The surface this nanobody covers on its target, Lin0147, is a patchwork of short helical stretches and loops. Prolines, tyrosines and other largely nonpolar side chains lie exposed there, among charged glutamates, arginines and lysines. Every structure and every effect on binding described here comes from computation, and none from a laboratory measurement.

Target sequence: MSQKLYNMKFAAVYLALIAKVERKGGKAESVHQVTSWLTGYEVSDVLACLDRDVTYGDFFRQAPYYVPERIAITGKICGVRIEEIDDPLMQEIRRLDKLVDWLAKGKTSQQVLEKYEKHK

Starting binder sequence: QLQLVESGGGLVQAGGSLRLSCTASGSVTGMGWFRQGPGKEREFVAFIRVSTGSTYYVDSVKGRFTISRDNAKNTLYLQMNSLKSEDTAVYYCAAAGPVGDPTIYWGKGTRVTVSS

Backbone model:
Amino acid sequence: MSQKLYNMKFAAVYLALIAKVERKGGKAESVHQVTSWLTGYEVSDVLACLDRDVTYGDFFRQAPYYVPERIAITGKICGVRIEEIDDPLMQEIRRLDKLVDWLAKGKTSQQVLEKYEKHK
Amino acid sequence: QLQLVESGGGLVQAGGSLRLSCTASGSVTGMGWFRQGPGKEREFVAFIRVSTGSTYYVDSVKGRFTISRDNAKNTLYLQMNSLKSEDTAVYYCAAAGPVGDPTIYWGKGTRVTVSS
Repeated sequence: MSQKLYNMKFAAVYLALIAKVERKGGKAESVHQVTSWLTGYEVSDVLACLDRDVTYGDFFRQAPYYVPERIAITGKICGVRIEEIDDPLMQEIRRLDKLVDWLAKGKTSQQVLEKYEKHK
Repeated sequence: QLQLVESGGGLVQAGGSLRLSCTASGSVTGMGWFRQGPGKEREFVAFIRVSTGSTYYVDSVKGRFTISRDNAKNTLYLQMNSLKSEDTAVYYCAAAGPVGDPTIYWGKGTRVTVSS
């Protein structure tokens, strides 16, 4: 149950996600936008967490509102299928990893979010 | 604590239709269907957002399956038309809980068999 990742500093893990996207030509702002969309944090609140001694686990535990469209964020990431993850906290962490993976593959934040927010 | 109860599974001939239902025991913000075929991994099928009715489908079912919801009955539907043998699976209902609840809830599943 105890996960080394949950106890890492938010800034350390999150800046690595940004670096992955930027290395592929993407924008840090796109990472902030998908994080805000998934978790309900405003972008300003996400950025404020970089300056605080917040753990990665507590960032996700304290998220104001997980968007229901996240059910559709599925498939393999980090060697596991997201929809088969039992731990709800790890499942949300891997959902963010999947969104970041789309950004690293060249999608804009708008393209990623439009994939999951279709209308009738 | 939130419970999801599926129904409507059965045996159907290829080309036929079937309608699945899933009733939620409490408040949900989104609902969806997954399926798991024999010897396969569970896969996403369709999702609906409760507040807006916005939908999303995996490509393999677009045009054949329709997800919908009766808000008064707190019941999710999947209308499956033009069924194929590869649609044979146990179909699971999934739901996102209310605001503040990060849990995704699952039903026990309903079996759909498409005979050729």

Residues are numbered sequentially along each chain, not by an antibody scheme. Every swap is in the binder, whose three variable loops are called CDR1, CDR2 and CDR3. Each mutant is built on the running best, initially the starting design, and compared with it.

## Mutant 1: F47V and P102L

Problem: What happens when F47V, at the start of CDR2, is combined with P102L in CDR3?

Solution: The pair is predicted to impair binding and is dropped. Beforehand, F47 rests on target P68, E69 and I71, while P102 lies against target Y66 and forms a backbone hydrogen bond to target R70. The mutant cannot be placed reliably, so its contacts are unknown, and neither swap alone takes the blame.

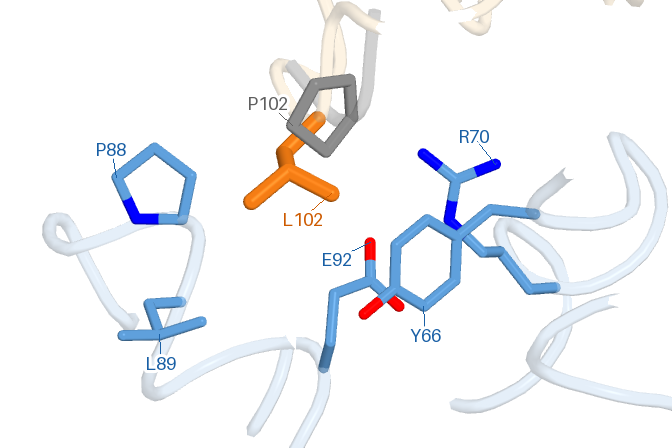
P102L beside target Y66, R70, P88 and L89, with the old side chain gray, the new one orange and target residues blue. Each close-up shows one of several predicted models, with close polar atoms joined by dashes; some don't hold up in repeat predictions, and the text doesn't count them.

## Mutant 2: F47L

Problem: How does F47L, which trades an aromatic ring for a branched hydrocarbon, affect the complex?

Solution: It brings a predicted loss, so F47 stays. The ring spans target P68, E69 and I71, whereas leucine yields no dependable model of the complex. Being hydrophobic may not be enough here, as a broad, flat face probably fits this helix better.

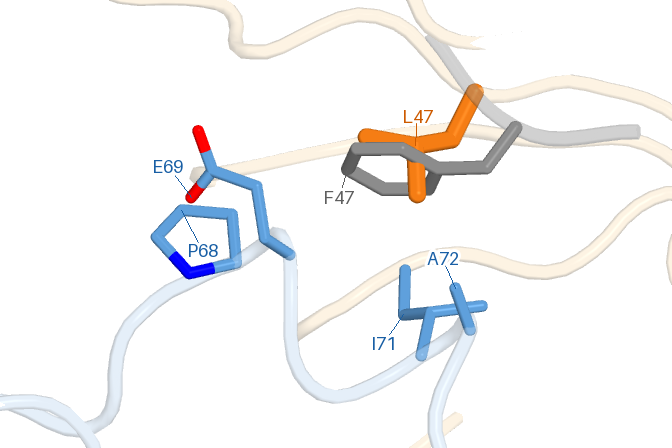
F47L next to target P68, E69, I71 and A72.

## Mutant 3: G53Q

Problem: What does G53Q do by adding a polar side chain to CDR2?

Solution: Predicted binding is essentially unchanged, and the swap is not kept. Glycine only grazes target K120, and glutamine finds no lasting partner, which suggests that it points into solvent.

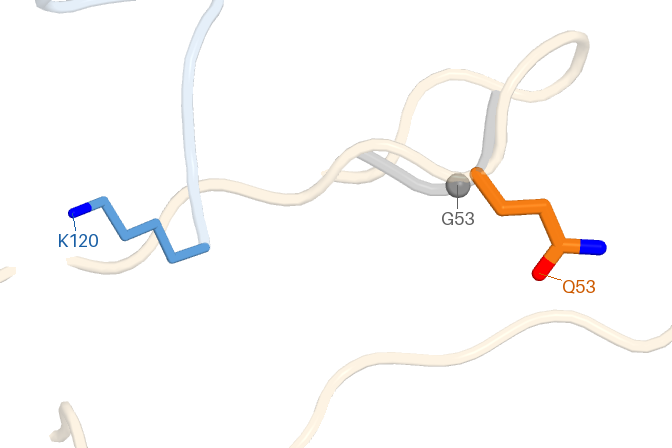
G53Q shown with target K120.

## Mutant 4: A95Y

Problem: How does the binder respond to A95Y at the base of CDR3?

Solution: The mutant is expected to be a much weaker binder and is set aside. Alanine makes only glancing contact with target I71, and the tyrosine version has no trustworthy bound arrangement. The large ring may crowd the foot of the loop.

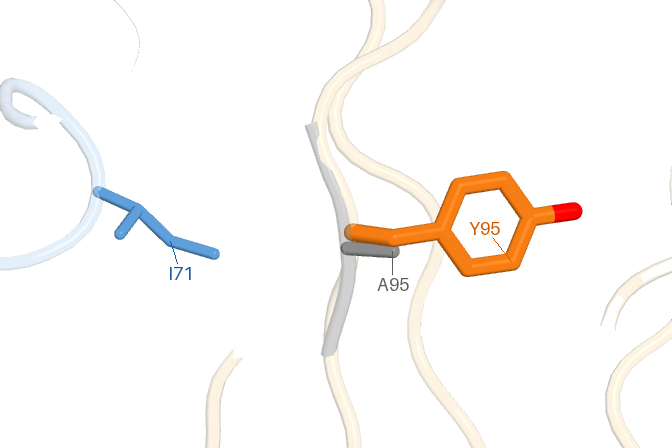
A95Y shown with target I71.

## Mutant 5: T55W and Y56F

Problem: What follows from the neighbouring swaps T55W and Y56F at the end of CDR2?

Solution: Together they give a large predicted gain, and both enter the running best. T55 merely brushes target K118, whereas W55 lies against target H119. F56 keeps the tyrosine's contacts with target A72 and K115 and adds E69 and Y116. Elsewhere, binder F34 loses target E83 and binder R49 loses target P68.

Tryptophan offers histidine a broad surface, and removing the tyrosine hydroxyl may let the adjacent ring settle more snugly. The two contributions cannot be separated.

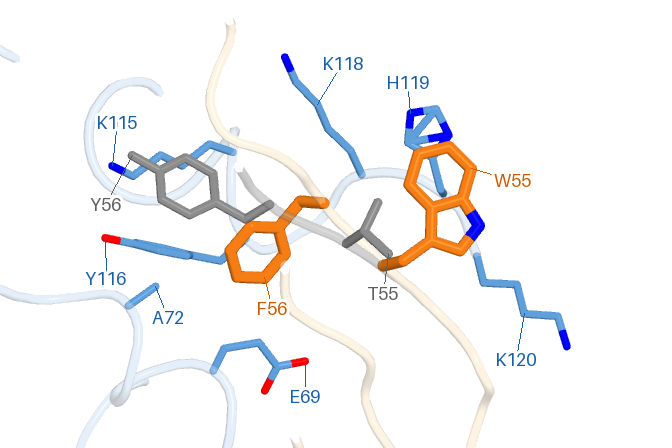
T55W and Y56F among target E69, A72, K115, Y116, K118 and H119.

## Mutant 6: F47V

Problem: What does F47V do as a single swap in the new running best?

Solution: It is predicted to destabilize the complex severely, and F47 is retained. Valine still touches target E69 and I71 but no longer reaches P68. Binder T29 also loses target P68, and binder F56 loses target E69. New contacts, from binder R49 to target P68 and binder P102 to target P88, apparently cannot make up for the missing ring.

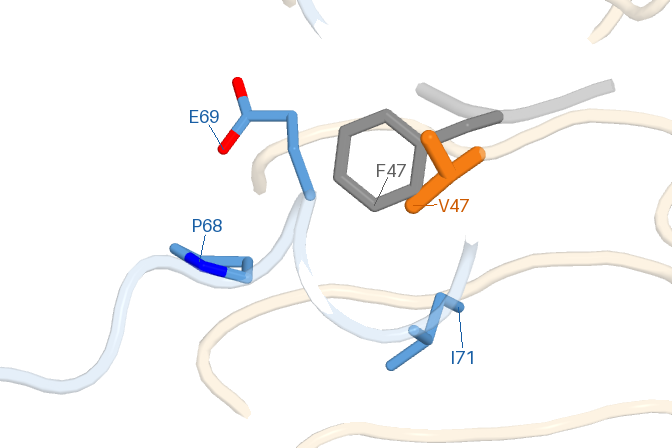
F47V facing target P68, E69 and I71.

## Mutant 7: G32V and A94F

Problem: How does the design fare with G32V, just after CDR1, plus A94F at the start of CDR3?

Solution: It underperforms badly in silico, and neither swap is kept. Both original residues sit just within reach of target I71, and the mutant's position on the target is uncertain. Added bulk may take up room that this isoleucine needs, though either swap could be responsible.

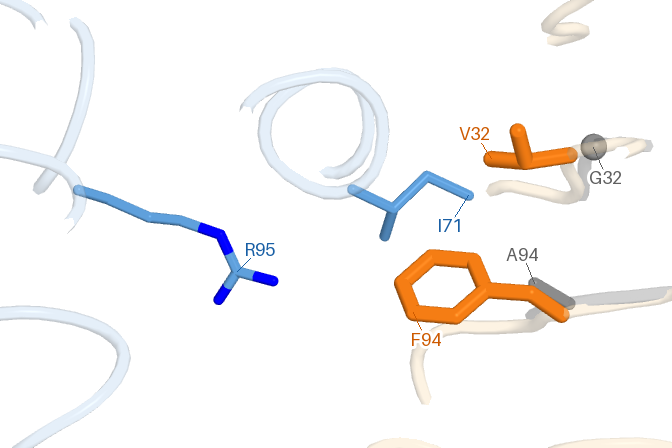
G32V and A94F, laid onto the earlier design's pose, with target I71 and R95.

## Mutant 8: T52W and A94R

Problem: What is the effect of pairing T52W in CDR2 with A94R?

Solution: The predicted loss is large, so the running best stands. T52 originally skims target K120 and A94 skims target I71, but no reliable complex emerges after the swaps. A long, charged arginine plausibly suits the nonpolar surroundings of that isoleucine poorly, although the tryptophan may also contribute.

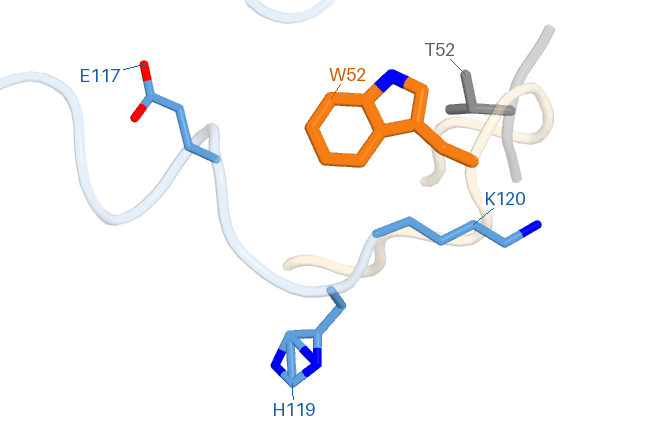
T52W, overlaid on the earlier design's pose, with target E117, H119 and K120.

## Mutant 9: F47P

Problem: What happens when F47P puts proline into the strand leading into CDR2?

Solution: This is predicted to impair binding greatly and is discarded. The ring that covers target P68, E69 and I71 is gone, and replacement contacts cannot be assigned with confidence. Proline also lacks a backbone amide hydrogen, so it may disturb the strand itself.

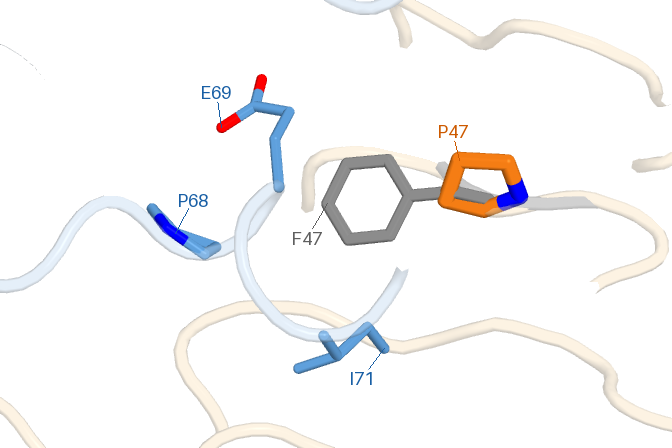
F47P, placed on the earlier design's pose, beside target P68, E69 and I71.

## Mutant 10: A96F

Problem: How does A96F, which adds a phenyl ring early in CDR3, change the picture?

Solution: A far weaker binder is expected, and A96 remains. Its methyl group already sits against target P68, and with phenylalanine the model finds no convincing fit. The likely reading is that alanine fills the available space.

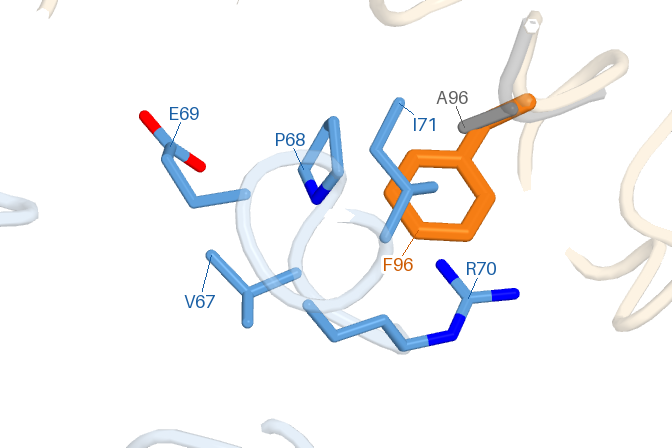
A96F, superimposed on the earlier design's pose, along target V67 to I71.

## Mutant 11: G30V

Problem: What comes of G30V in CDR1?

Solution: The swap is predicted to destabilize the complex markedly and is left out. Glycine lightly touches target P68, while the valine mutant has no well-defined placement. Valine might obstruct this close approach or disfavor a backbone shape that glycine allows, and the contacts cannot distinguish the two.

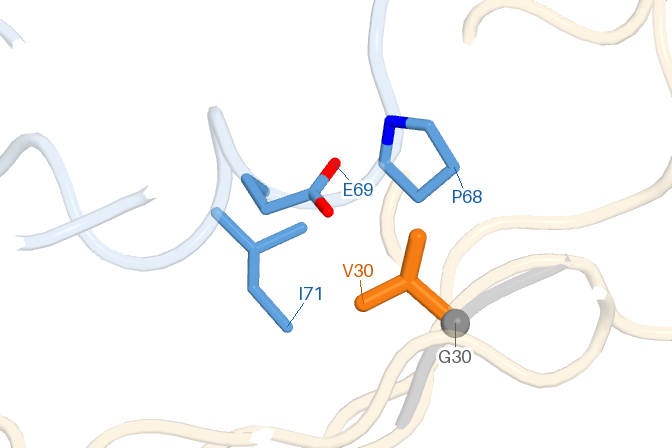
G30V, laid onto the earlier design's pose, near target P68, E69 and I71.

## Mutant 12: P102I

Problem: How does the CDR3 swap P102I compare with the running best?

Solution: It is predicted to improve binding and is carried forward. Isoleucine preserves the contact with target Y66 and the backbone hydrogen bond to target R70, and it also reaches target P88 and L89. Covering more of this nonpolar patch probably outweighs the contact that binder F34 loses with target I71.

The similar P102L appears only alongside F47V, so mutant 1 says little about leucine here.

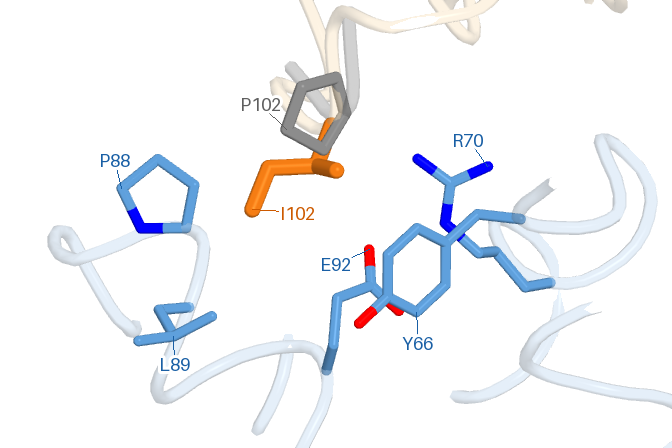
P102I among target Y66, R70, P88, L89 and E92.

## Mutant 13: T103Y

Problem: What does T103Y do, one step further along CDR3?

Solution: The mutant performs about the same in silico, so T103 stays. Threonine hardly meets target P88, whereas tyrosine leans on it. An added contact need not bring a predicted gain, and the contacts alone do not explain why this one is neutral.

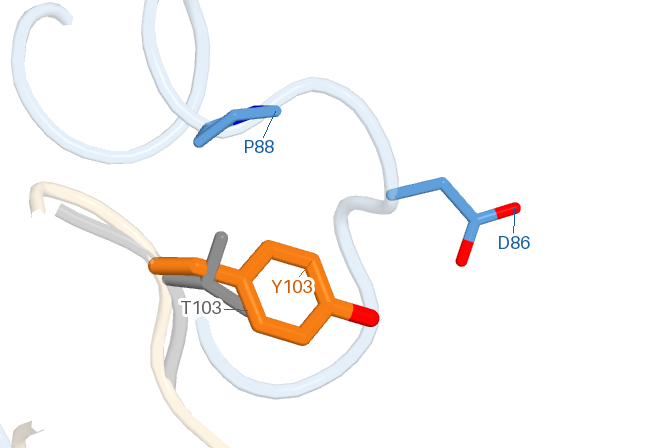
T103Y near target D86 and P88.

## Mutant 14: I104P

Problem: What results when I104P places proline near the end of CDR3?

Solution: The mutant is expected to be a stronger binder and becomes the running best. I104 contacts target I71, while P104 rests on target P88 instead. Binder I102 gives up its backbone hydrogen bond to target R70, so the contact changes do not obviously account for the result. Proline may help by restricting the loop to a shape that suits the target.

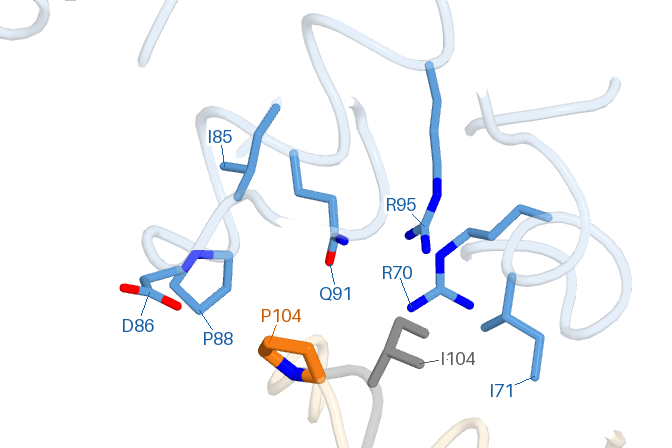
I104P with target R70, I71, I85, P88 and Q91.

## Mutant 15: F47I

Problem: With CDR3 now altered, how does F47I fare?

Solution: It underperforms in silico and is not adopted. Like valine, isoleucine holds on to target E69 and I71 but misses P68. Binder F56 meanwhile exchanges target E69 for K115. Leucine, valine, proline and isoleucine all fall short of phenylalanine, which suggests that the ring's reach and shape matter.

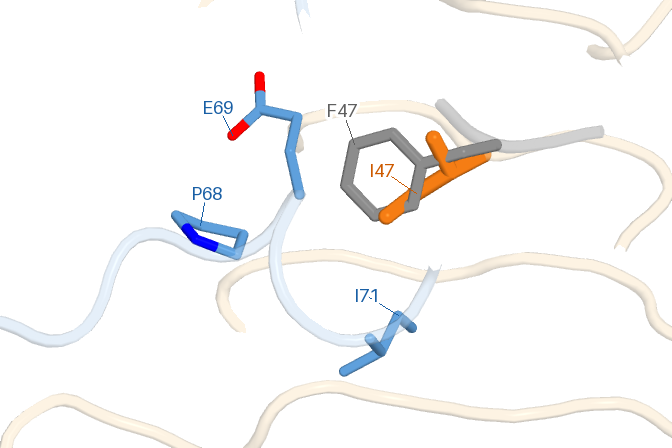
F47I beside target P68, E69 and I71.

## Mutant 16: F56L and A95I

Problem: What do F56L and A95I, both introducing branched side chains, do together?

Solution: They cause a large predicted loss, and both are dropped. F56 touches target E69, A72 and Y116, but L56 keeps only Y116. I95, like alanine, scarcely reaches target I71. Binder R49 regains target P68, and binder E41 is no longer close to the like-charged target E84, yet these shifts apparently do not compensate. The lost ring contacts are a plausible cause, although crowding by I95 cannot be excluded.

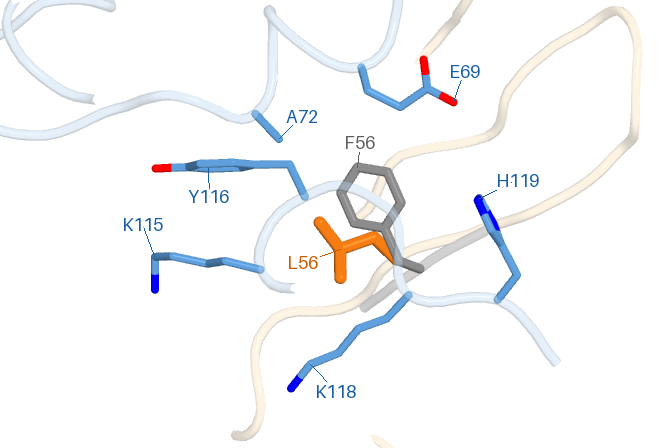
F56L with target E69, A72, K115 and Y116.

## Mutant 17: G32A

Problem: What difference does the single methyl group of G32A make?

Solution: There is little predicted change, and G32 is kept. Alanine turns a marginal touch on target I71 into a fuller contact, and binder A96 now meets that residue too. A methyl group seems to fit without adding much, though this does not establish that the valine of mutant 7 would fit.

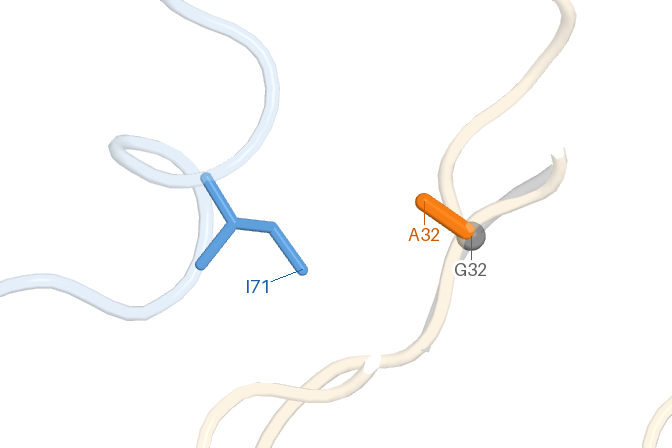
G32A next to target I71.

## Mutant 18: I102D

Problem: How does I102D, which brings a negative charge into CDR3, affect the complex?

Solution: It is predicted to impair binding sharply, so I102 remains. In the running best, isoleucine nestles against target Y66, P88, L89 and E92, while the aspartate mutant cannot be positioned with any certainty. A carboxylate would probably be costly to bury on this largely nonpolar patch and could be repelled by target E92.

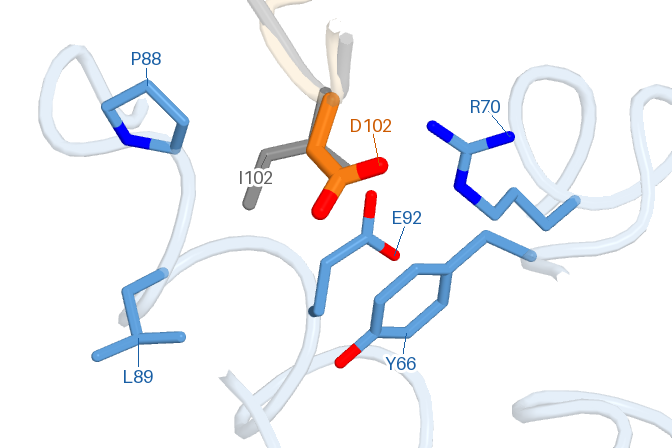
I102D, overlaid on the earlier design's pose, among target Y66, P88, L89 and E92.

## The overall best

The highest-ranked design is mutant 14, which carries T55W, Y56F, P102I and I104P. It is expected to be a much stronger binder than the starting design, and its interface is modelled with confidence.

Final binder sequence: QLQLVESGGGLVQAGGSLRLSCTASGSVTGMGWFRQGPGKEREFVAFIRVSTGSWFYVDSVKGRFTISRDNAKNTLYLQMNSLKSEDTAVYYCAAAGPVGDITPYWGKGTRVTVSS

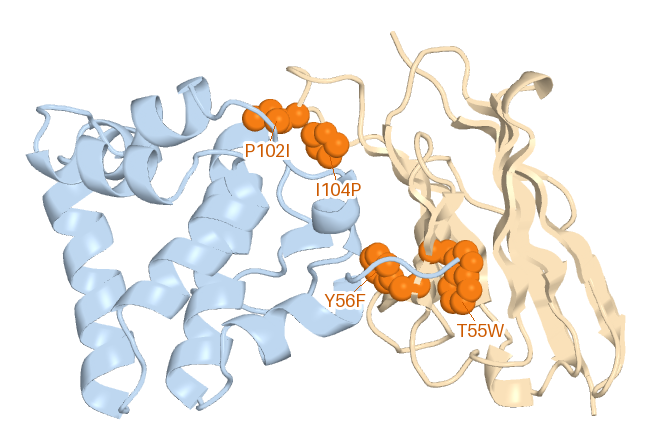
The whole final complex, with the target pale blue, the binder pale orange and the side chains that differ from the start as orange spheres.

## What this target wants

The predictions favor aromatic rings over the target helix running from P68 to A72. Binder F47 has the clearest support, since it spans target P68, E69 and I71 and every replacement tried brings a predicted loss. Binder W55 and F56, favored as a pair, extend the coverage to target H119 and Y116.

In CDR3, the predictions favor a branched hydrophobic residue, isoleucine, at binder position 102 against target Y66, P88 and L89, and proline at 104 against target P88. The final model also has salt bridges from binder E41 to target R81 and from binder R49 to target E69, although no swap tests their value.

Small residues look safest at binder positions 30, 32, 94, 95 and 96, close to target P68 and I71, though the evidence against bulk at 32 and 94 comes only from paired swaps. Binder positions 53 and 103 accept the larger residues tried without a clear predicted benefit. Above all, the predictions favor designs that avoid crowding the small positions, removing the ring at 47 or putting a negative charge at 102.